Q: What is the target, and where does the minibinder sit?

A: It is a TIGR00725 family protein from Thermoplasma, possibly a single domain. The site combines an exposed strand with a neighbouring, largely hydrophobic helical surface. All structures and binding effects here are computed, not measured.

Q: The target sequence is: MPELNIAVIGGSRVSQEVCTLSYNVGRILAKYNVVVFCGGLTGVMECVSKGVSEGNGIVVGILPGYDPSEANDYVTIKVPTGMGYMRNFLIIRASQAVISIDGSAGTLSEASFAISEGKDVVSLFELNIPRKKEKEGHVYVEPDPEKAVQMAIELAKNWKWHEENE

The starting binder is: MTKEEMEKAKKEAMEKFEKDEPDAKGVVLVVDENPKTKKLTISVSAAGIDDEFVLVDLIVEGIKAVLS

Structure prediction before any mutation:
Amino acid sequence: MPELNIAVIGGSRVSQEVCTLSYNVGRILAKYNVVVFCGGLTGVMECVSKGVSEGNGIVVGILPGYDPSEANDYVTIKVPTGMGYMRNFLIIRASQAVISIDGSAGTLSEASFAISEGKDVVSLFELNIPRKKEKEGHVYVEPDPEKAVQMAIELAKNWKWHEENE
Amino acid sequence: MTKEEMEKAKKEAMEKFEKDEPDAKGVVLVVDENPKTKKLTISVSAAGIDDEFVLVDLIVEGIKAVLS
């Protein structure tokens, strides 16, 4: 199976229920031949990283600062960038599909960027992003973690790495 | 590798790049593996890149190369 790049986005502070859901998403992702990309910090990022890492998967934490120690304990590969919030563009552009776990303002910003770049987002929570152009990506709402991951995998397989569309 | 050692390695790699190619633009990635945990740290430095999306694309390509 080809290696796929899946971004996971979500809030930096979450309830235990959202953390358990994020952990489960991470465990399911680890069953596939994928590299998971996230912001490497807390909340969804940490809970997903734990699930992926404990499932023997690969999770890349793209960090906003320069200090790799700011990464949560479960990140497999740390990428301190010093780009601050802008490092979220790296997370999105490195991935073929995006899984969104909550609806915070930061998550909406990241998901909107993905949609504008033509990438699809599978959200486990309600998420509404207006589409105006045919080349923009789609948001799919799927609250079941197994179905959400399966959908993200299929969407990622259909992603074409190209810069020909201007 | 300590934080200070990593920063020194990045600075030296960037200085070598700029010395060899003084007008060139690019990114330098320094990869460090923790010998106990086997976890990687990829540190990034850039020179001469004014466009943030060009910078993003070069860093993404670098990360993908390390992973492949």

How do they meet?

A: Binder Leu40 and Ile42 form backbone hydrogen bonds with the target strand, at Thr76 and Lys78. The binder's second helix lies across target Phe37, Met86, Leu90, Arg93 and Phe113. Each mutant is compared with the parent, meaning the best design so far, and substitutions always refer to the binder.

Q: Does K10F+S43P+F53R+L67A gain or lose affinity?

A: It loses predicted affinity, and no reliable pose emerges. In the parent, Phe53 rests against target Arg93 and Phe113, and Leu67 against target Phe37 and Val60. Arginine may be repelled by Arg93, and alanine offers less hydrophobic surface, but the substitutions cannot be judged separately.

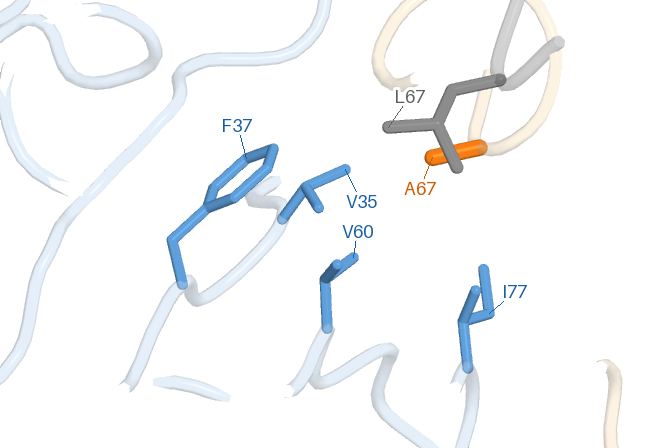
L67A beside target Val35, Phe37, Val60 and Ile77, with the old side chain gray, the new one orange and target residues blue. Each close-up shows one of several predicted models, with close polar atoms joined by dashes; only those that persist from model to model count as bonds in the text.

Q: My colleague thinks I42M+V56I+D57E binds more poorly than the parent. Is that so?

A: Yes, according to the prediction, which leaves its placement uncertain. The parent's Ile42 touches target Ile77 and Val79, Val56 touches target Leu90, and Asp57 forms a salt bridge with target Arg93. Longer side chains might upset this fit despite their similar chemistry.

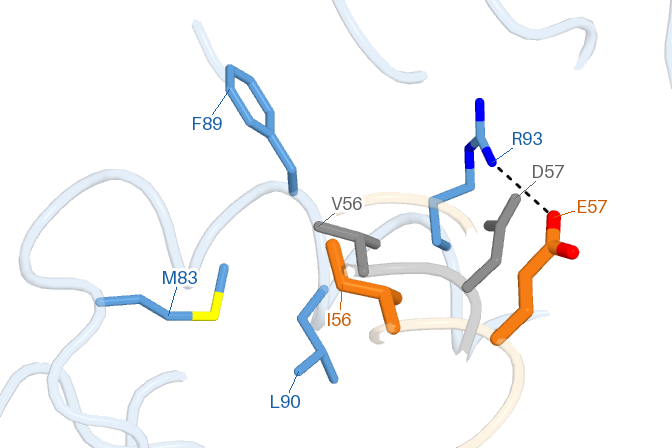
V56I and D57E near target Met83, Phe89, Leu90 and Arg93.

Q: I only have budget for improvements. Does V44T+F53D+I59K qualify?

A: It doesn't; predicted binding falls, with no dependable model of the complex. Charges replace Phe53 and Ile59, which cover target Phe113 and Leu90 respectively, and probably suit those nonpolar surfaces badly.

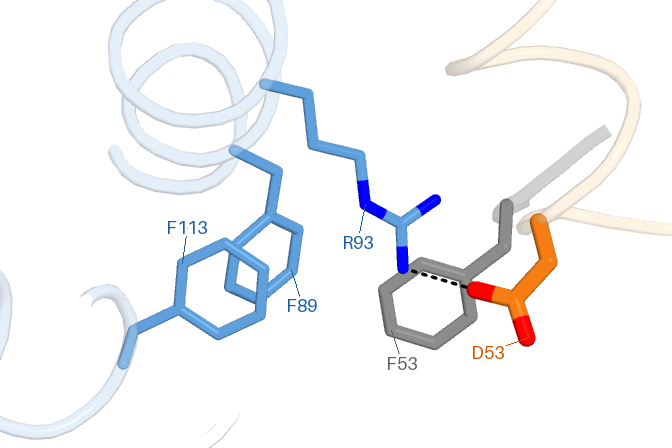
F53D with target Phe89, Arg93 and Phe113.

Q: Will M6R+V56I engage the target more strongly?

A: Yes, it is predicted to, and it becomes the parent. Ile56 keeps valine's contacts with target Phe89, Leu90 and Arg93 and also reaches Met83, plausibly filling the hydrophobic patch better. Arg6, in the first helix, meets target Pro68, where methionine had no steady partner. Either could help, and V56I is evidently tolerable without I42M and D57E.

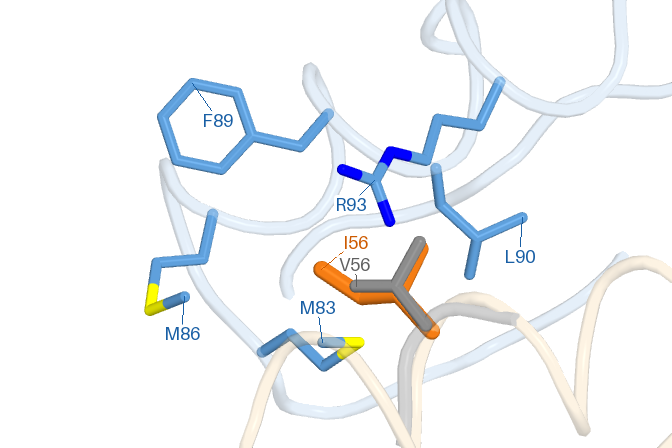
V56I among target Met83, Met86, Phe89, Leu90 and Arg93.

Q: Does affinity rise or fall with M14L+E52D+V60I?

A: It rises in the model, so these substitutions are kept. Ile60 touches target Leu90, Arg93 and Ala94 as valine did, perhaps more snugly with its extra carbon. Asp52 stays against target Met86, and position 14 stays off the interface. Binder Leu55 gains target Met83 while Ile56 loses Phe89 and Arg93, so the contacts offer no single explanation.

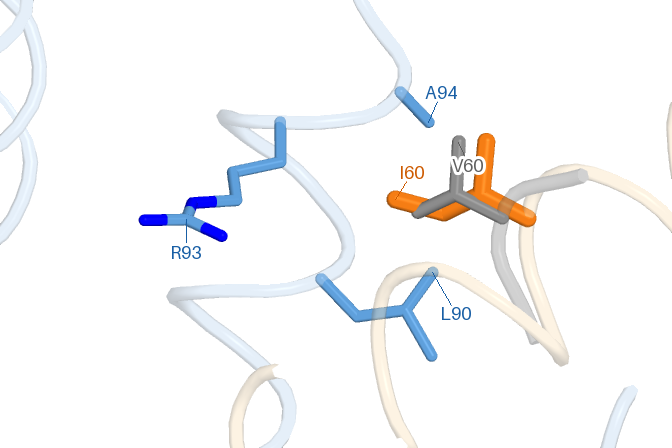
V60I against target Leu90, Arg93 and Ala94.

Q: Is my colleague right to expect weaker binding from K38G+S43P+S45G+G48N?

A: No, predicted binding is stronger, making this the new parent. Loop residue 43 only grazes target Pro80, before and after, and the others have no steady target contact. Binder Lys3 gains a salt bridge with target Asp67, while contacts with target Pro68, Val79 and Pro80 are lost elsewhere. A change in backbone shape may be responsible, but the contacts don't settle it.

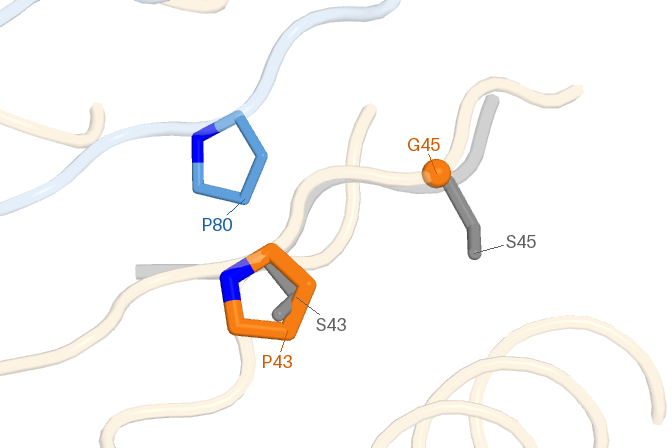
S43P and S45G near target Pro80.

Q: Does K39S+F53M+I63V+K64G earn a place in my budget?

A: No, predicted binding drops sharply, and the pose becomes unreliable. In the parent, Lys39 touches target Thr76, Phe53 meets target Phe89, Arg93 and Phe113, Ile63 meets target Phe37 and Val79, and Lys64 lies on target Trp161. Trimming them all probably removes too much packing.

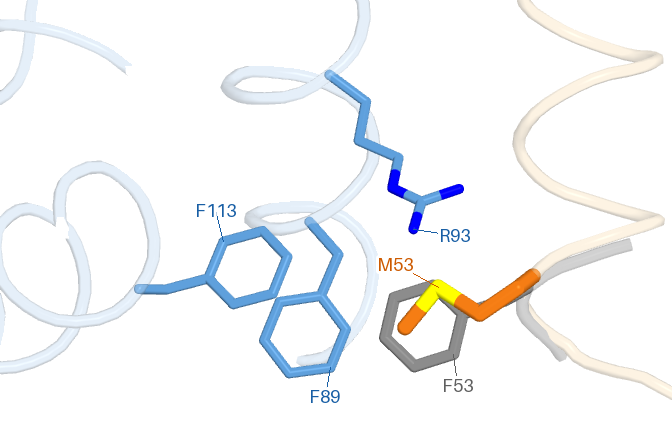
F53M beside target Phe89, Arg93 and Phe113.

Q: Will T2N+K10V+L67I hold the target more tightly?

A: No, about as tightly, the model suggests, so the parent stays. Ile67 touches target Val35 just as leucine does. Position 2 remains off the interface, and Val10 gives up a glancing contact with target Tyr66. The salt bridge from binder Lys3 disappears at no evident cost.

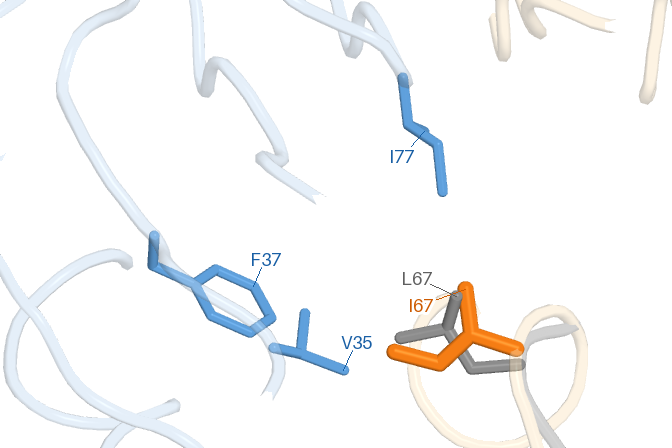
L67I with target Val35, Phe37 and Ile77.

Q: Does E15D+V54E+L67I gain affinity or lose it?

A: Neither; predicted affinity is conserved, and the parent is retained. Positions 15 and 54 make no steady target contact, which may explain why a new charge at 54 is tolerated. Ile67, at the helix end, adds target Ile77 to Val35 without apparent benefit.

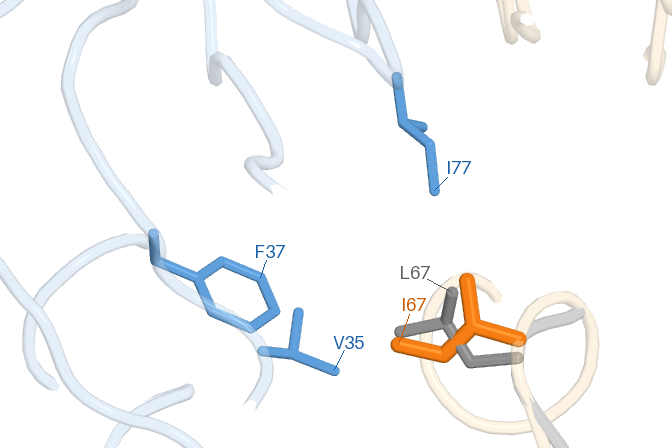
L67I near target Val35, Phe37 and Ile77.

Q: My colleague suspects that I56F+S68M weakens binding. Does it?

A: Yes, the predicted loss is large. Phe56 keeps target Met83, Leu90 and Arg93 and adds Phe89, but binder Phe53 loses its own contact with Phe89. The bulky ring may crowd its neighbour. Position 68 has no steady partner either way, which points to I56F without isolating it.

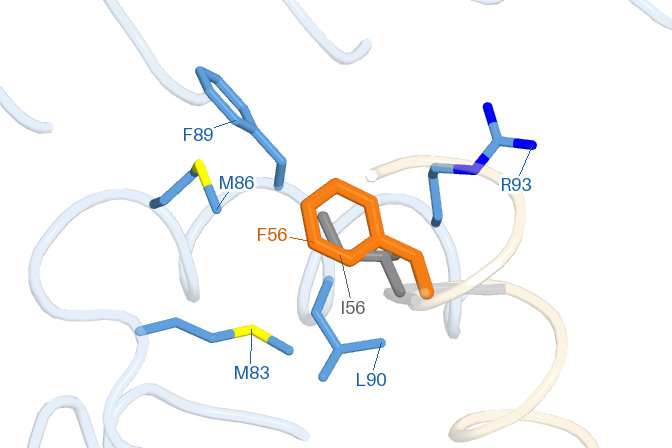
I56F among target Met83, Met86, Phe89, Leu90 and Arg93.

Q: Is L55F+I59L+I60Y+I63L worth funding as an improvement?

A: It isn't; computed binding is far weaker. Phe55 and Leu59 keep target Met83 and Leu90 respectively. Tyr60, however, leaves target Leu90 and reaches Trp161, while Leu63 trades target Phe37 for Leu90. This helix face seems to need the right shapes as well as hydrophobicity.

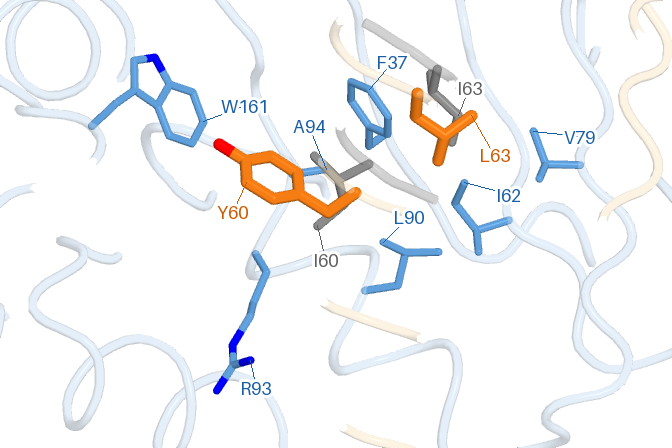
I60Y and I63L with target Phe37, Val79, Leu90, Arg93, Ala94 and Trp161.

Q: Will E15D+L67I strengthen the interaction?

A: No, expected strength is about the same, and the parent stands. Asp15 is away from the interface, and Ile67 again adds target Ile77 to Val35. Leucine and isoleucine look interchangeable here.

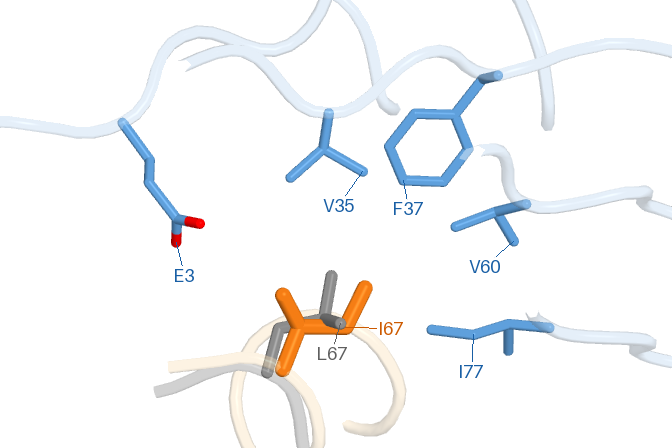
L67I alongside target Val35, Phe37, Val60 and Ile77.

Q: Which way does affinity move with K3E+F53M+I56V+K64R?

A: Steeply down, in the prediction. Glu3 replaces the salt bridge to target Asp67 with a like charge. Met53 loses target Phe113, and Val56 exchanges target Met83 for Phe89, while Arg64 stays on target Trp161. Repulsion and thinner packing may both contribute.

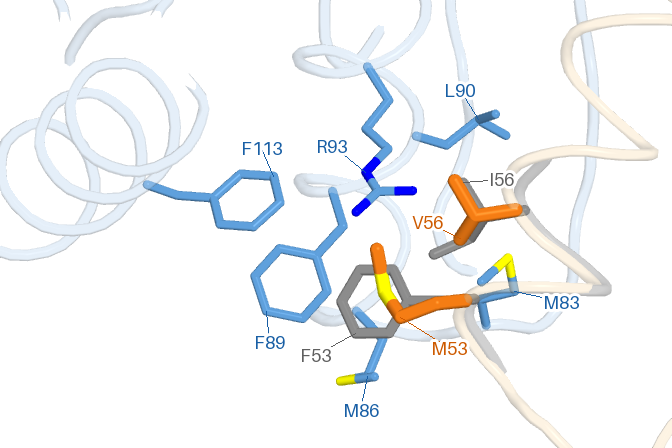
I56V and F53M near target Met83, Phe89, Leu90, Arg93 and Phe113.

Q: Does K10V+E15D bind more poorly, as my colleague believes?

A: No, modelled binding is comparable, so the parent is unchanged. Neither new residue steadily touches the target. The light contact with target Tyr66 and the bridge from binder Lys3 to target Asp67 vanish again, suggesting that both are dispensable.

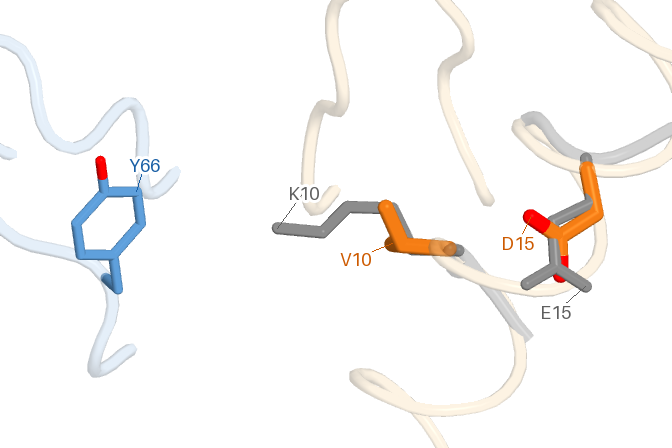
K10V and E15D, shown with target Tyr66.

Q: Should my budget for improvements cover K10M+P43K+I60R?

A: No, predicted binding falls a long way, with no trustworthy pose. The parent's Lys10 and Pro43 only brush the target, but Ile60 nestles against target Leu90, Arg93 and Ala94. A long cation beside Arg93 is a likely problem, though losing the proline could also matter.

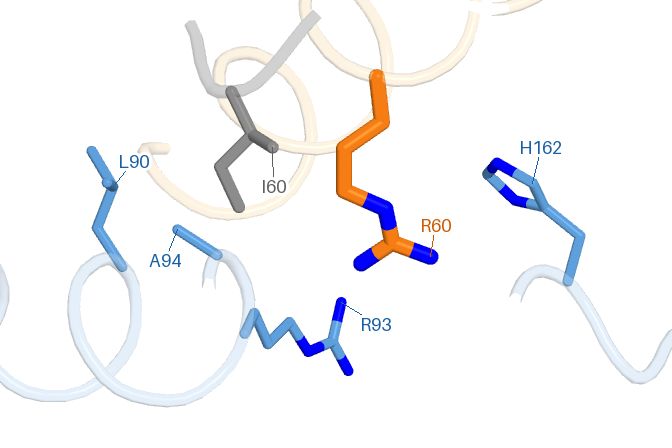
I60R overlaid on the parent's pose, with target Leu90, Arg93, Ala94 and His162.

Q: Will L40M+P43Q+I60L+K64Y bind more strongly?

A: No, much less strongly, by the prediction. Met40 preserves the strand pairing, Gln43 only skims the target, and Leu60 keeps isoleucine's partners. Tyr64 leaves target Trp161 to hydrogen-bond with the backbone of target Ala94. Binder Lys39 and Leu67 lose target Thr76 and Val35 respectively. These shifts do not clearly explain so large a drop.

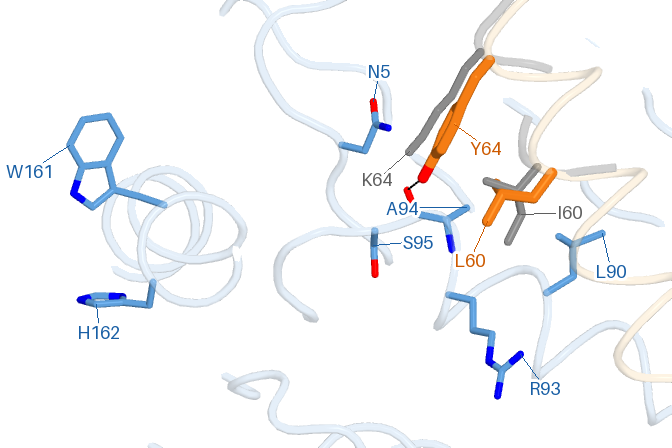
K64Y and I60L near target Leu90, Arg93, Ala94 and Trp161.

Q: Which design is best overall?

A: The one combining M6R+V56I, M14L+E52D+V60I and K38G+S43P+S45G+G48N. It has a confidently modelled interface and is predicted to bind far better than the start.

Its sequence is: MTKEEREKAKKEALEKFEKDEPDAKGVVLVVDENPKTGKLTIPVGAANIDDDFVLIDLIIEGIKAVLS

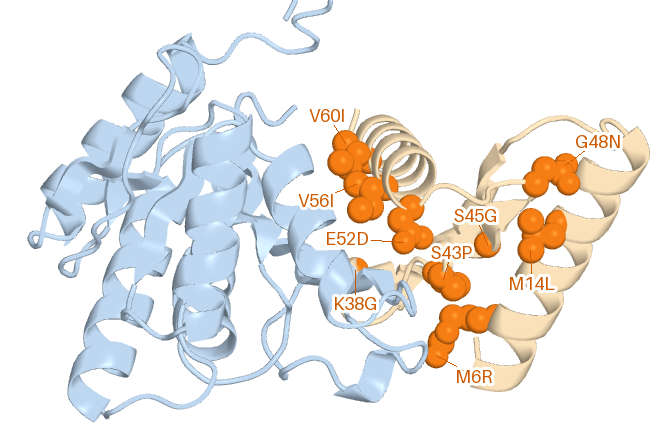
The final complex, with the target pale blue, the binder pale orange and side chains that differ from the start as orange spheres.

Q: What does this target want from a binder?

A: The predictions favor backbone pairing from binder Leu40 and Ile42 to target Thr76 and Lys78, next to a closely fitted hydrophobic helix. On that helix they favor an aromatic ring at 53 for target Phe89, Arg93 and Phe113, and isoleucines at 56, 59, 60 and 63 to cover target Met83, Leu90, Ala94 and Phe37. Binder Asp57 pairs with target Arg93, Lys64 lies along target Trp161, and 67 takes leucine or isoleucine against target Val35.

They disfavor charges at binder positions 53, 59 and 60, aromatic bulk at 56 or 60, and an acid facing target Asp67. Every mutant replacing Phe53 has weaker predicted binding. Since substitutions always come in groups, each of these preferences remains an inference.